Mutations in a minibinder against a bacterial nucleic acid-binding protein

The binder covers a mostly helical surface of a bacterial nucleic acid-binding protein, where nonpolar side chains and prolines lie among charged and polar residues. It is a helical minibinder of 69 residues. All structures are model-generated, and the effects on binding are predicted from them rather than measured.

Target sequence: MRKVFADTVYWIAIVKPGDSHAAVAQKARRLLGSCIIVTTDEVLSEFVTAIGTKGGPVLRAKAVETVKRILANANVRVVMQSRESFLNALELFSQRPDKGYSLTDCSSMNVMKAEKIAEILTNDHHFEQEGFKILIDPR

Starting binder sequence: DNLEADIDAMKGLSLDEMEKAFAKKMKELEKKYGPNSKEVSTFLRMILALYAKASGDEFADFYFKEIYN

Predicted starting complex, target first:
């Protein structure tokens, strides 16, 4: 079955009412059809923090419930963070000093390479620089 | 006085109105029943359902299909 990586912007877009990427993210996801969504502990941590610090208490509670449901969802594979994955992300981060990649981006890129995932639900062009196809494109 | 009436009062509120009302009501329920009570957890689940409905049918339907399936 096709595997597609889901970035922080995707999770925000489908959870936060009125998010500017909501329509584009939903359209991109519908075009994929049946697939396995792959994400990471690092991405989910970034997602919860982004929603929780900017949203009110109901939206904050929704973000927490969403993570619990994602962890129980057979169609979503959440790759666990480890000391090894952290050090591997740090290594990629150090090897790309001229790029603006976040450490989270590096951990995602490492997972995508290891799992042979070519496509990502993001609008972040950093992933294109590493040869991945971004799927959230407002054009 | 009762949980059902509290939930009924939330029906029809906008997302912003729910955010404001939730904090006050949740504090009341936690004081009355305890933070780990069945009443608090039930109120939270019902408010999340109402919040989803208030976010718009298409958005809510997509969210439910993607997250709960």
């Amino acid at each position: 079955m096709r595997k597609v990586f889901a970035d922080t912007v995707y999770w925000i877009a489908i959870v936060k009412p009125g998010d500017s990427h909501a329509a584009v993210a939903q359209k991109a996801r519908r075009l994929l059809g049946s697939c396995i969504i792959v994400t990471t502990d690092e991405v989910l941590s970034e997602f919860v923090t982004a929603i929780g610090t900017k949203g009110g208490p109901v939206l904050r509670a929704k973000a927490v419930e969403t993570v619990k449901r994602i962890l129980a969802n057979a169609n979503v594979r959440v790759v666990m963070q480890s000391r090894e994955s952290f050090l591997n992300a740090l290594e990629l981060f150090s090897q790309r000093p001229d790029k603006g990649y976040s450490l989270t981006d590096c951990s995602s890129m490492n997972v995508m390479k290891a799992e042979k995932i070519a496509e990502i639900l993001t609008n972040d062009h950093h992933f294109e620089q590493e040869g991945f196809k971004i799927l959230i494109d407002p054009r | 006085d009762n949980l059902e009436a509290d939930i009924d009062a939330m029906k029809g509120l906008s997302l912003d109105e729910m955010e404001k009302a939730f904090a006050k009501k949740m504090k009341e329920l936690e004081k009355k029943y305890g933070p780990n009570s069945k009443e608090v957890s039930t109120f939270l689940r019902m408010i999340l359902a109402l919040y989803a409905k208030a976010s718009g049918d298409e958005f809510a339907d997509f969210y439910f299909k993607e997250i709960y399936n």

Initially, binder helices 2 and 3 meet around target V58, while helix 4 reaches target I14, V15, R29 and R69. Each mutant is made from, and compared with, the reference, meaning the best design so far.

(1) E19D shortens a helix 2 acid that touches target G56 and V58 and hydrogen-bonds to the backbone of V58 and L59. F59Y adds a hydroxyl to a loop residue lying against target I14 through P17 and A22. The mutant is predicted to outperform the starting design and becomes the reference, carrying both mutations forward. Binder D19 keeps the bond to target V58 and touches G56 and P57, while binder Y59 shifts onto target A22 and A23. Helix 2 also gains contacts with target P57 and A61, suggesting a closer fit, although neither mutation can be credited alone.

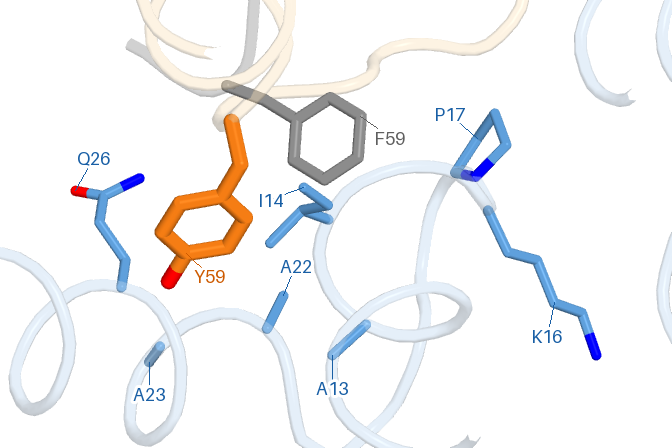
F59Y is shown with the old side chain in gray, the new one in orange, and target residues including P17, A22 and A23 in blue. Each close-up shows one of several predicted models, with close polar atoms joined by dashes; the text counts only contacts that most of the models share.

(2) D19Y puts a bulky ring in place of the acid bonded to the target V58 backbone, and Y59D puts an acid in place of the ring on target A22 and A23. The pair is computed to be affinity-reducing. Binder Y19 touches target P57 and V58 without the backbone bond, and binder D59 exchanges the alanine contacts for a hydrogen bond to target Q26. The new contacts apparently fail to repay those losses.

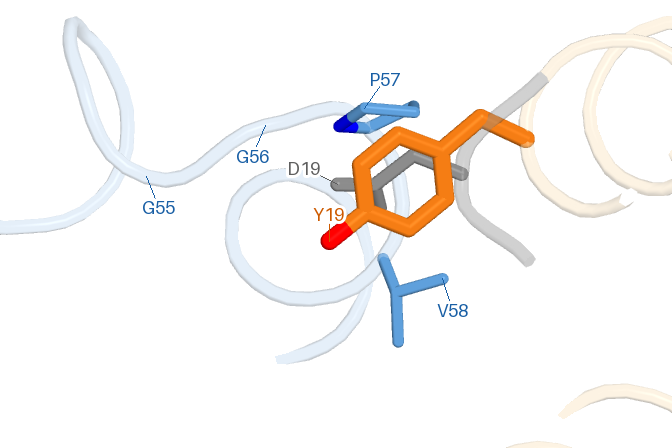
D19Y is shown beside target G56, P57 and V58.

(3) Y59F and Y63F each remove a hydroxyl. Binder Y59 rests on target A22 and A23, while Y63, in helix 4, touches target V15, K62 and T66 and hydrogen-bonds to the last. In silico, this looks like a major downgrade. No reliable binding arrangement emerges, so contacts cannot show which hydroxyl matters.

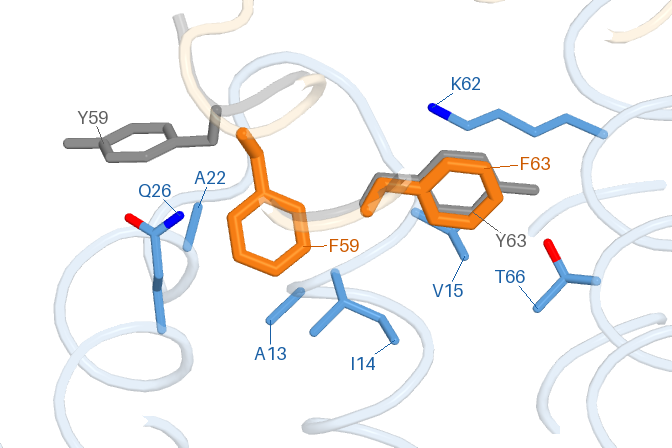
Y63F and Y59F are shown with target V15, A22, Q26, K62 and T66.

(4) I47Y enlarges a helix 3 residue touching target V58, and E66M replaces the helix 4 acid that forms a salt bridge with target R29. Following these mutations, the binder is expected to bind far less tightly. Its placement is uncertain, but methionine cannot form the salt bridge, and tyrosine may crowd the valine.

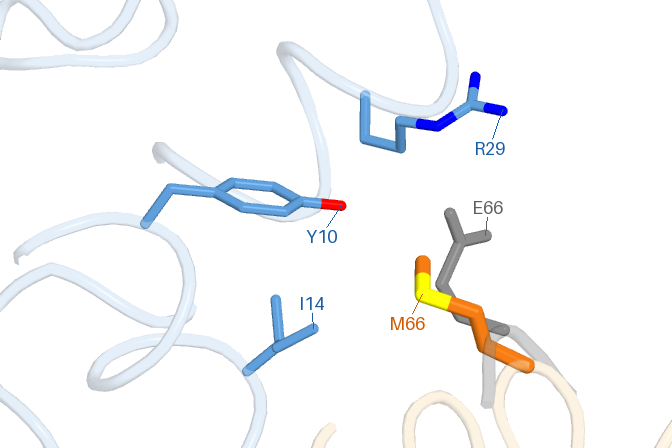
E66M is shown with target Y10, I14 and R29.

(5) L44Y changes a helix 3 leucine touching target E65, and Y59I replaces the ring on target A22 and A23. Together they leave the predicted hold on the target much looser. The complex cannot be modelled with confidence. Excess bulk at binder position 44 and loss of a flat packing face at 59 are both plausible causes.

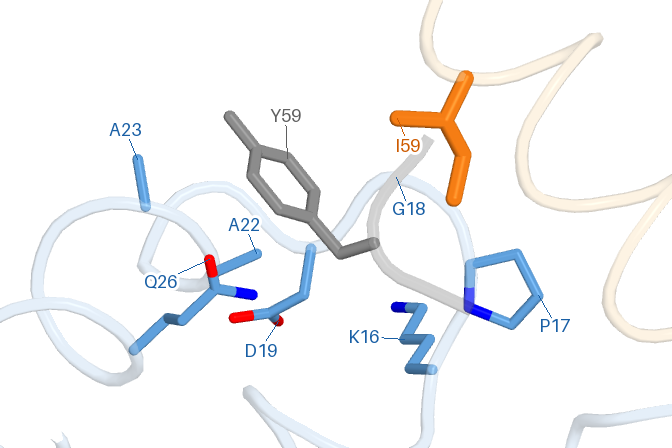
Y59I is laid onto the reference pose near target P17, A22, A23 and Q26.

(6) D19S removes the carboxylate beside the target V58 backbone, and L48M makes a helix 3 contact with target K62 more flexible. The mutant is predicted to underperform the reference by a wide margin. No dependable pose is found. Serine may be a poorer partner for the backbone, or methionine may pack less firmly than leucine.

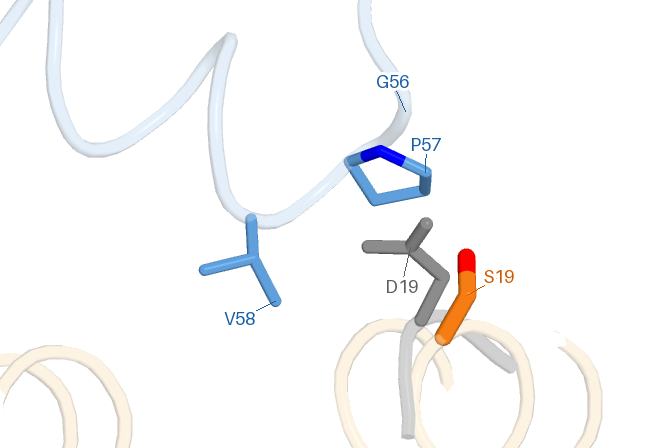
D19S is overlaid on the reference pose beside target G56, P57 and V58.

(7) Y51Q replaces a helix 3 ring on target V58, and Y59H puts a smaller, more polar ring at the position touching target A22 and A23. The prediction is strongly affinity-reducing. The binder has no well-defined position, though both changes plausibly reduce its cover of nonpolar target surface.

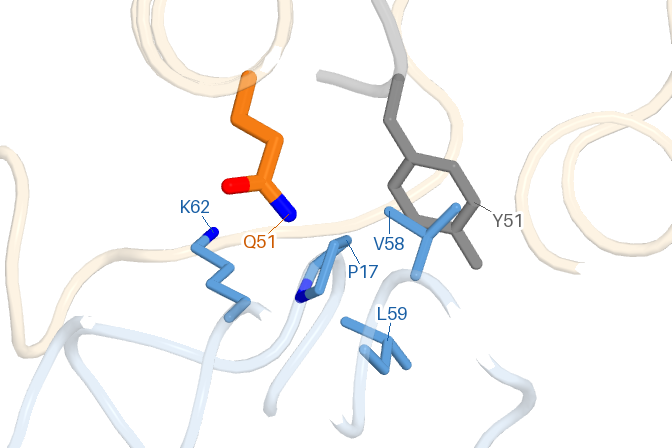
Y51Q is laid onto the reference pose among target P17, V58, L59 and K62.

(8) D19V replaces the acid bonded to the target V58 backbone, and L48P replaces the leucine against target K62. Computationally, this looks like a severe downgrade. No trustworthy contacts are available, but the valine side chain cannot hydrogen-bond, and proline is likely to disrupt helix 3.

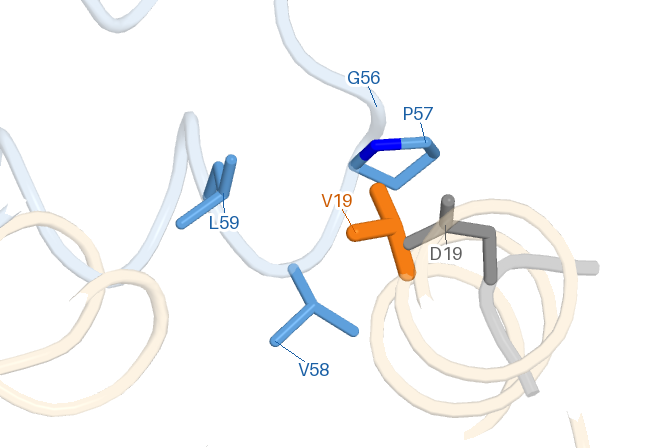
D19V is overlaid on the reference pose beside target G56 through L59.

(9) R45Q alters a helix 3 residue with no persistent target contact, and E66R reverses the charge paired with target R29. With these mutations, the binder is expected to bind much more weakly. The geometry is unresolved, but repulsion between binder R66 and target R29 is a reasonable explanation.

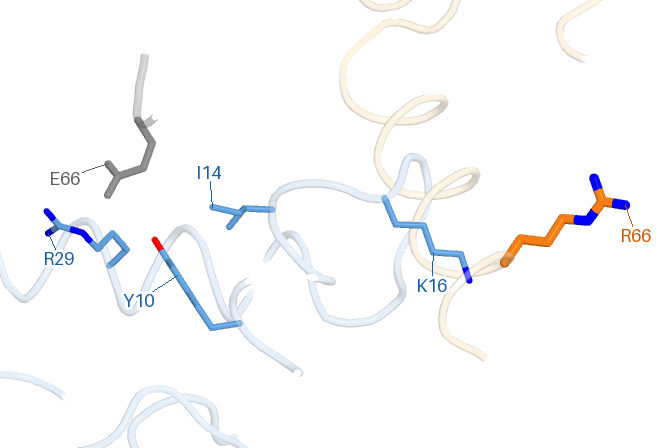
E66R is laid onto the reference pose near target Y10, I14, K16 and R29.

(10) Y51F and S55A remove hydroxyls from helix 3 residues touching target V58 and P17, respectively. They leave the modelled hold far looser. Binder F51 nevertheless touches target P17, V58, L59 and K62, and binder A55 stays on target P17. Meanwhile, binder Y59 leaves target A22 and A23 to hydrogen-bond to the backbone of I14 and V15, and binder D57 loses target P17. This loop rearrangement may outweigh the broader packing at position 51.

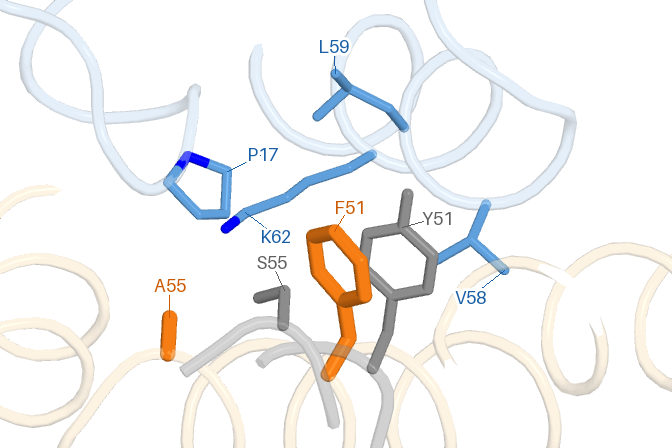
Y51F and S55A are shown with target P17, V58, L59 and K62.

(11) F22Q replaces a helix 2 ring spanning target P57, V58 and A61, and E66D shortens the acid paired with target R29. The mutant is predicted to fall far below the reference. It cannot be placed reliably. Glutamine probably gives up nonpolar packing, and aspartate may keep the charge without the necessary reach.

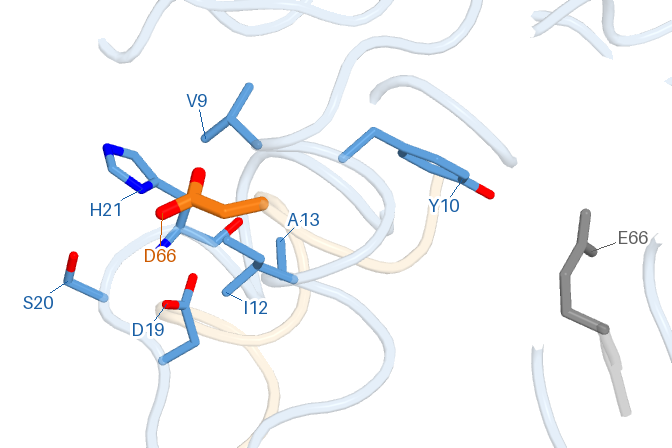
E66D is overlaid on the reference pose with target Y10, A13, D19 and H21.

(12) N36D changes a loop residue that only grazes target K68, and F62L shrinks a helix 4 residue against target I14, Q26, R29 and R30. The pair is computed to be roughly affinity-neutral and is not retained. Binder D36 has no lasting contact, and binder L62 keeps only target I14 and Q26, suggesting that the ring's contacts with the arginines contribute little.

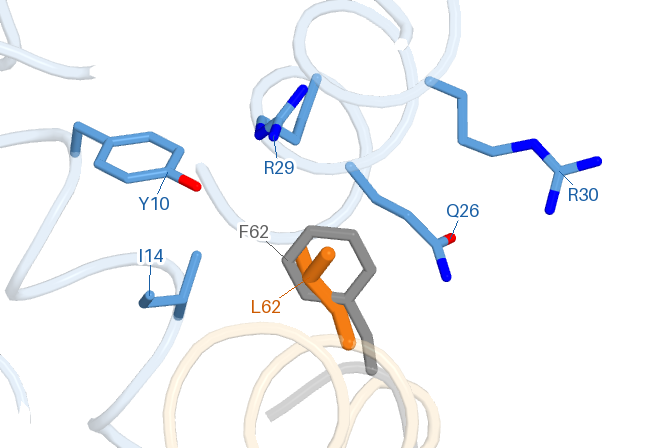
F62L is shown with target I14, Q26, R29 and R30.

(13) Y63F removes the hydroxyl bonded to target T66, and K65R changes a helix 4 residue with no regular target partner. In silico, this looks like an upgrade, and both mutations enter the reference. Binder F63 lies against target I14, V15 and K62, binder E66 gains a hydrogen bond to target Y10, and binder R65 still makes no stable contact. Phenylalanine may suit this largely nonpolar patch, although K65R could contribute indirectly. Because mutant 3 also carries Y63F, its loss may stem from Y59F or from that combination.

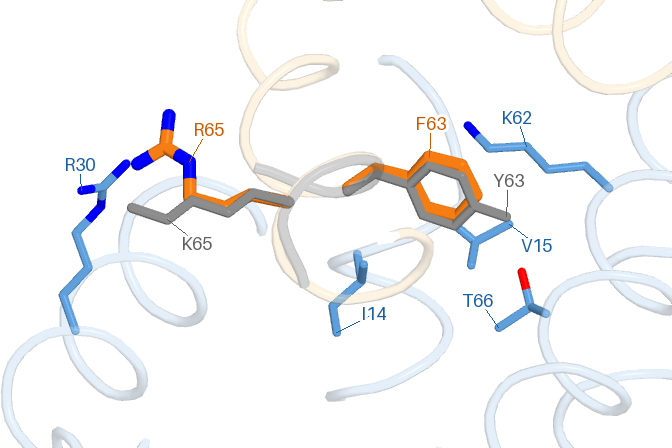
Y63F and K65R are shown with target I14, V15, R30, K62 and T66.

(14) D1E lengthens the N-terminal residue, which has no consistent target contact, and L48F enlarges the leucine on target K62. Following these mutations, binding is expected to be far weaker. Binder F48 reaches target V58, A61, K62 and E65, but binder L44 loses target E65, binder Y59 loses target A22, and the bond to target Y10 disappears. The larger ring may displace other parts of the interface.

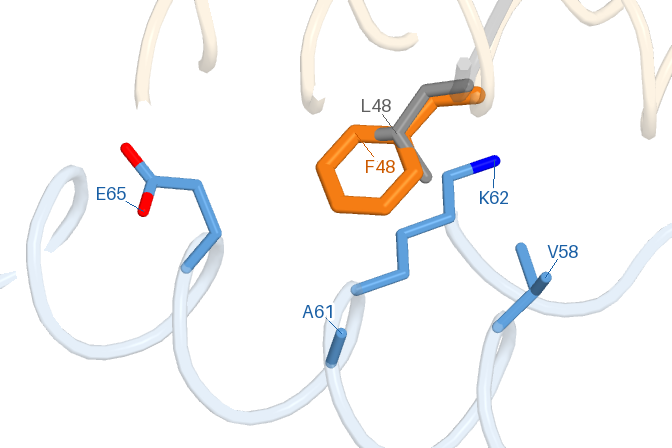
L48F is shown with target V58, A61, K62 and E65.

(15) Y51I replaces the ring now on target V58 and L59, and Y68A truncates a helix 4 residue against target R69. They leave the predicted hold much looser. No convincing complex results, and lost aromatic packing at either site could be responsible.

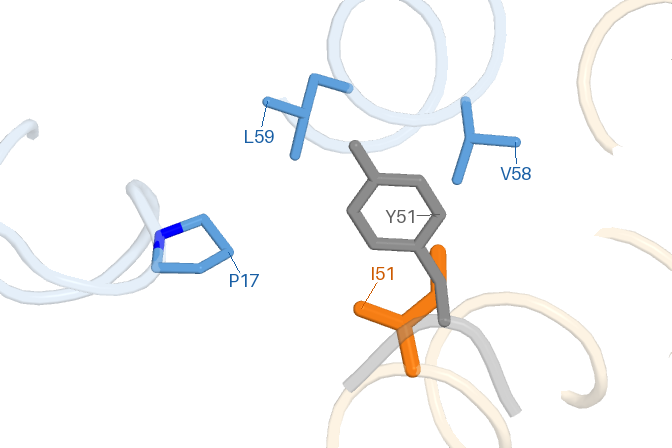
Y51I is laid onto the reference pose near target P17, V58 and L59.

(16) I47W enlarges the isoleucine on target V58, and E66M removes the carboxylate engaging target Y10 and R29. The mutant is predicted to underperform the reference greatly. Its binding mode is uncertain. As in mutant 4, crowding at binder position 47 cannot be separated from loss of charge at 66.

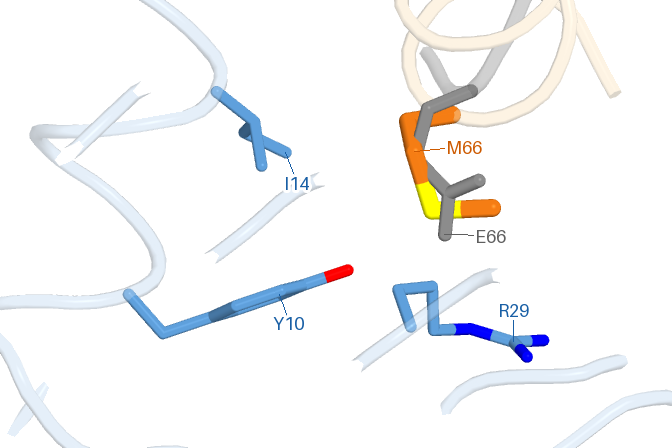
E66M is shown beside target Y10, I14 and R29.

The best design overall is mutant 13, which carries E19D, F59Y, Y63F and K65R. It has a confidently modelled interface and is predicted to bind better than the starting design.

Final binder sequence: DNLEADIDAMKGLSLDEMDKAFAKKMKELEKKYGPNSKEVSTFLRMILALYAKASGDEYADFFFREIYN

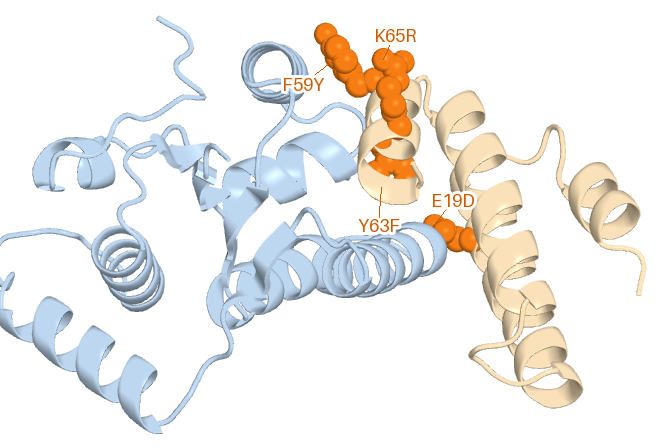
The whole final complex is shown with the target in pale blue, the binder in pale orange, and side chains differing from the start as orange spheres.

Around target G56 to K62, the predictions favor a short acid at binder position 19, hydrogen-bonded to the backbone, together with packing from binder F22, I47, L48 and Y51. Binder L44 extends this face to target E65. On the neighbouring patch, they favor tyrosine at binder position 59 against target A22 and A23, and phenylalanine at 63 against target I14 and V15. Glutamate at binder position 66 suits target R29 and Y10, while binder I67 and Y68 cover target R69. Binder position 62 appears to accept either phenylalanine or leucine.

The predictions disfavor aromatic bulk at binder positions 44, 47 and 48, proline within helix 3, loss of the rings at 22 and 68, and the replacements tried for D19, Y51, Y59 and E66. Broader contact by one side chain can accompany a poorer interface overall. Because every mutant carries two mutations, these preferences for individual positions remain inferences.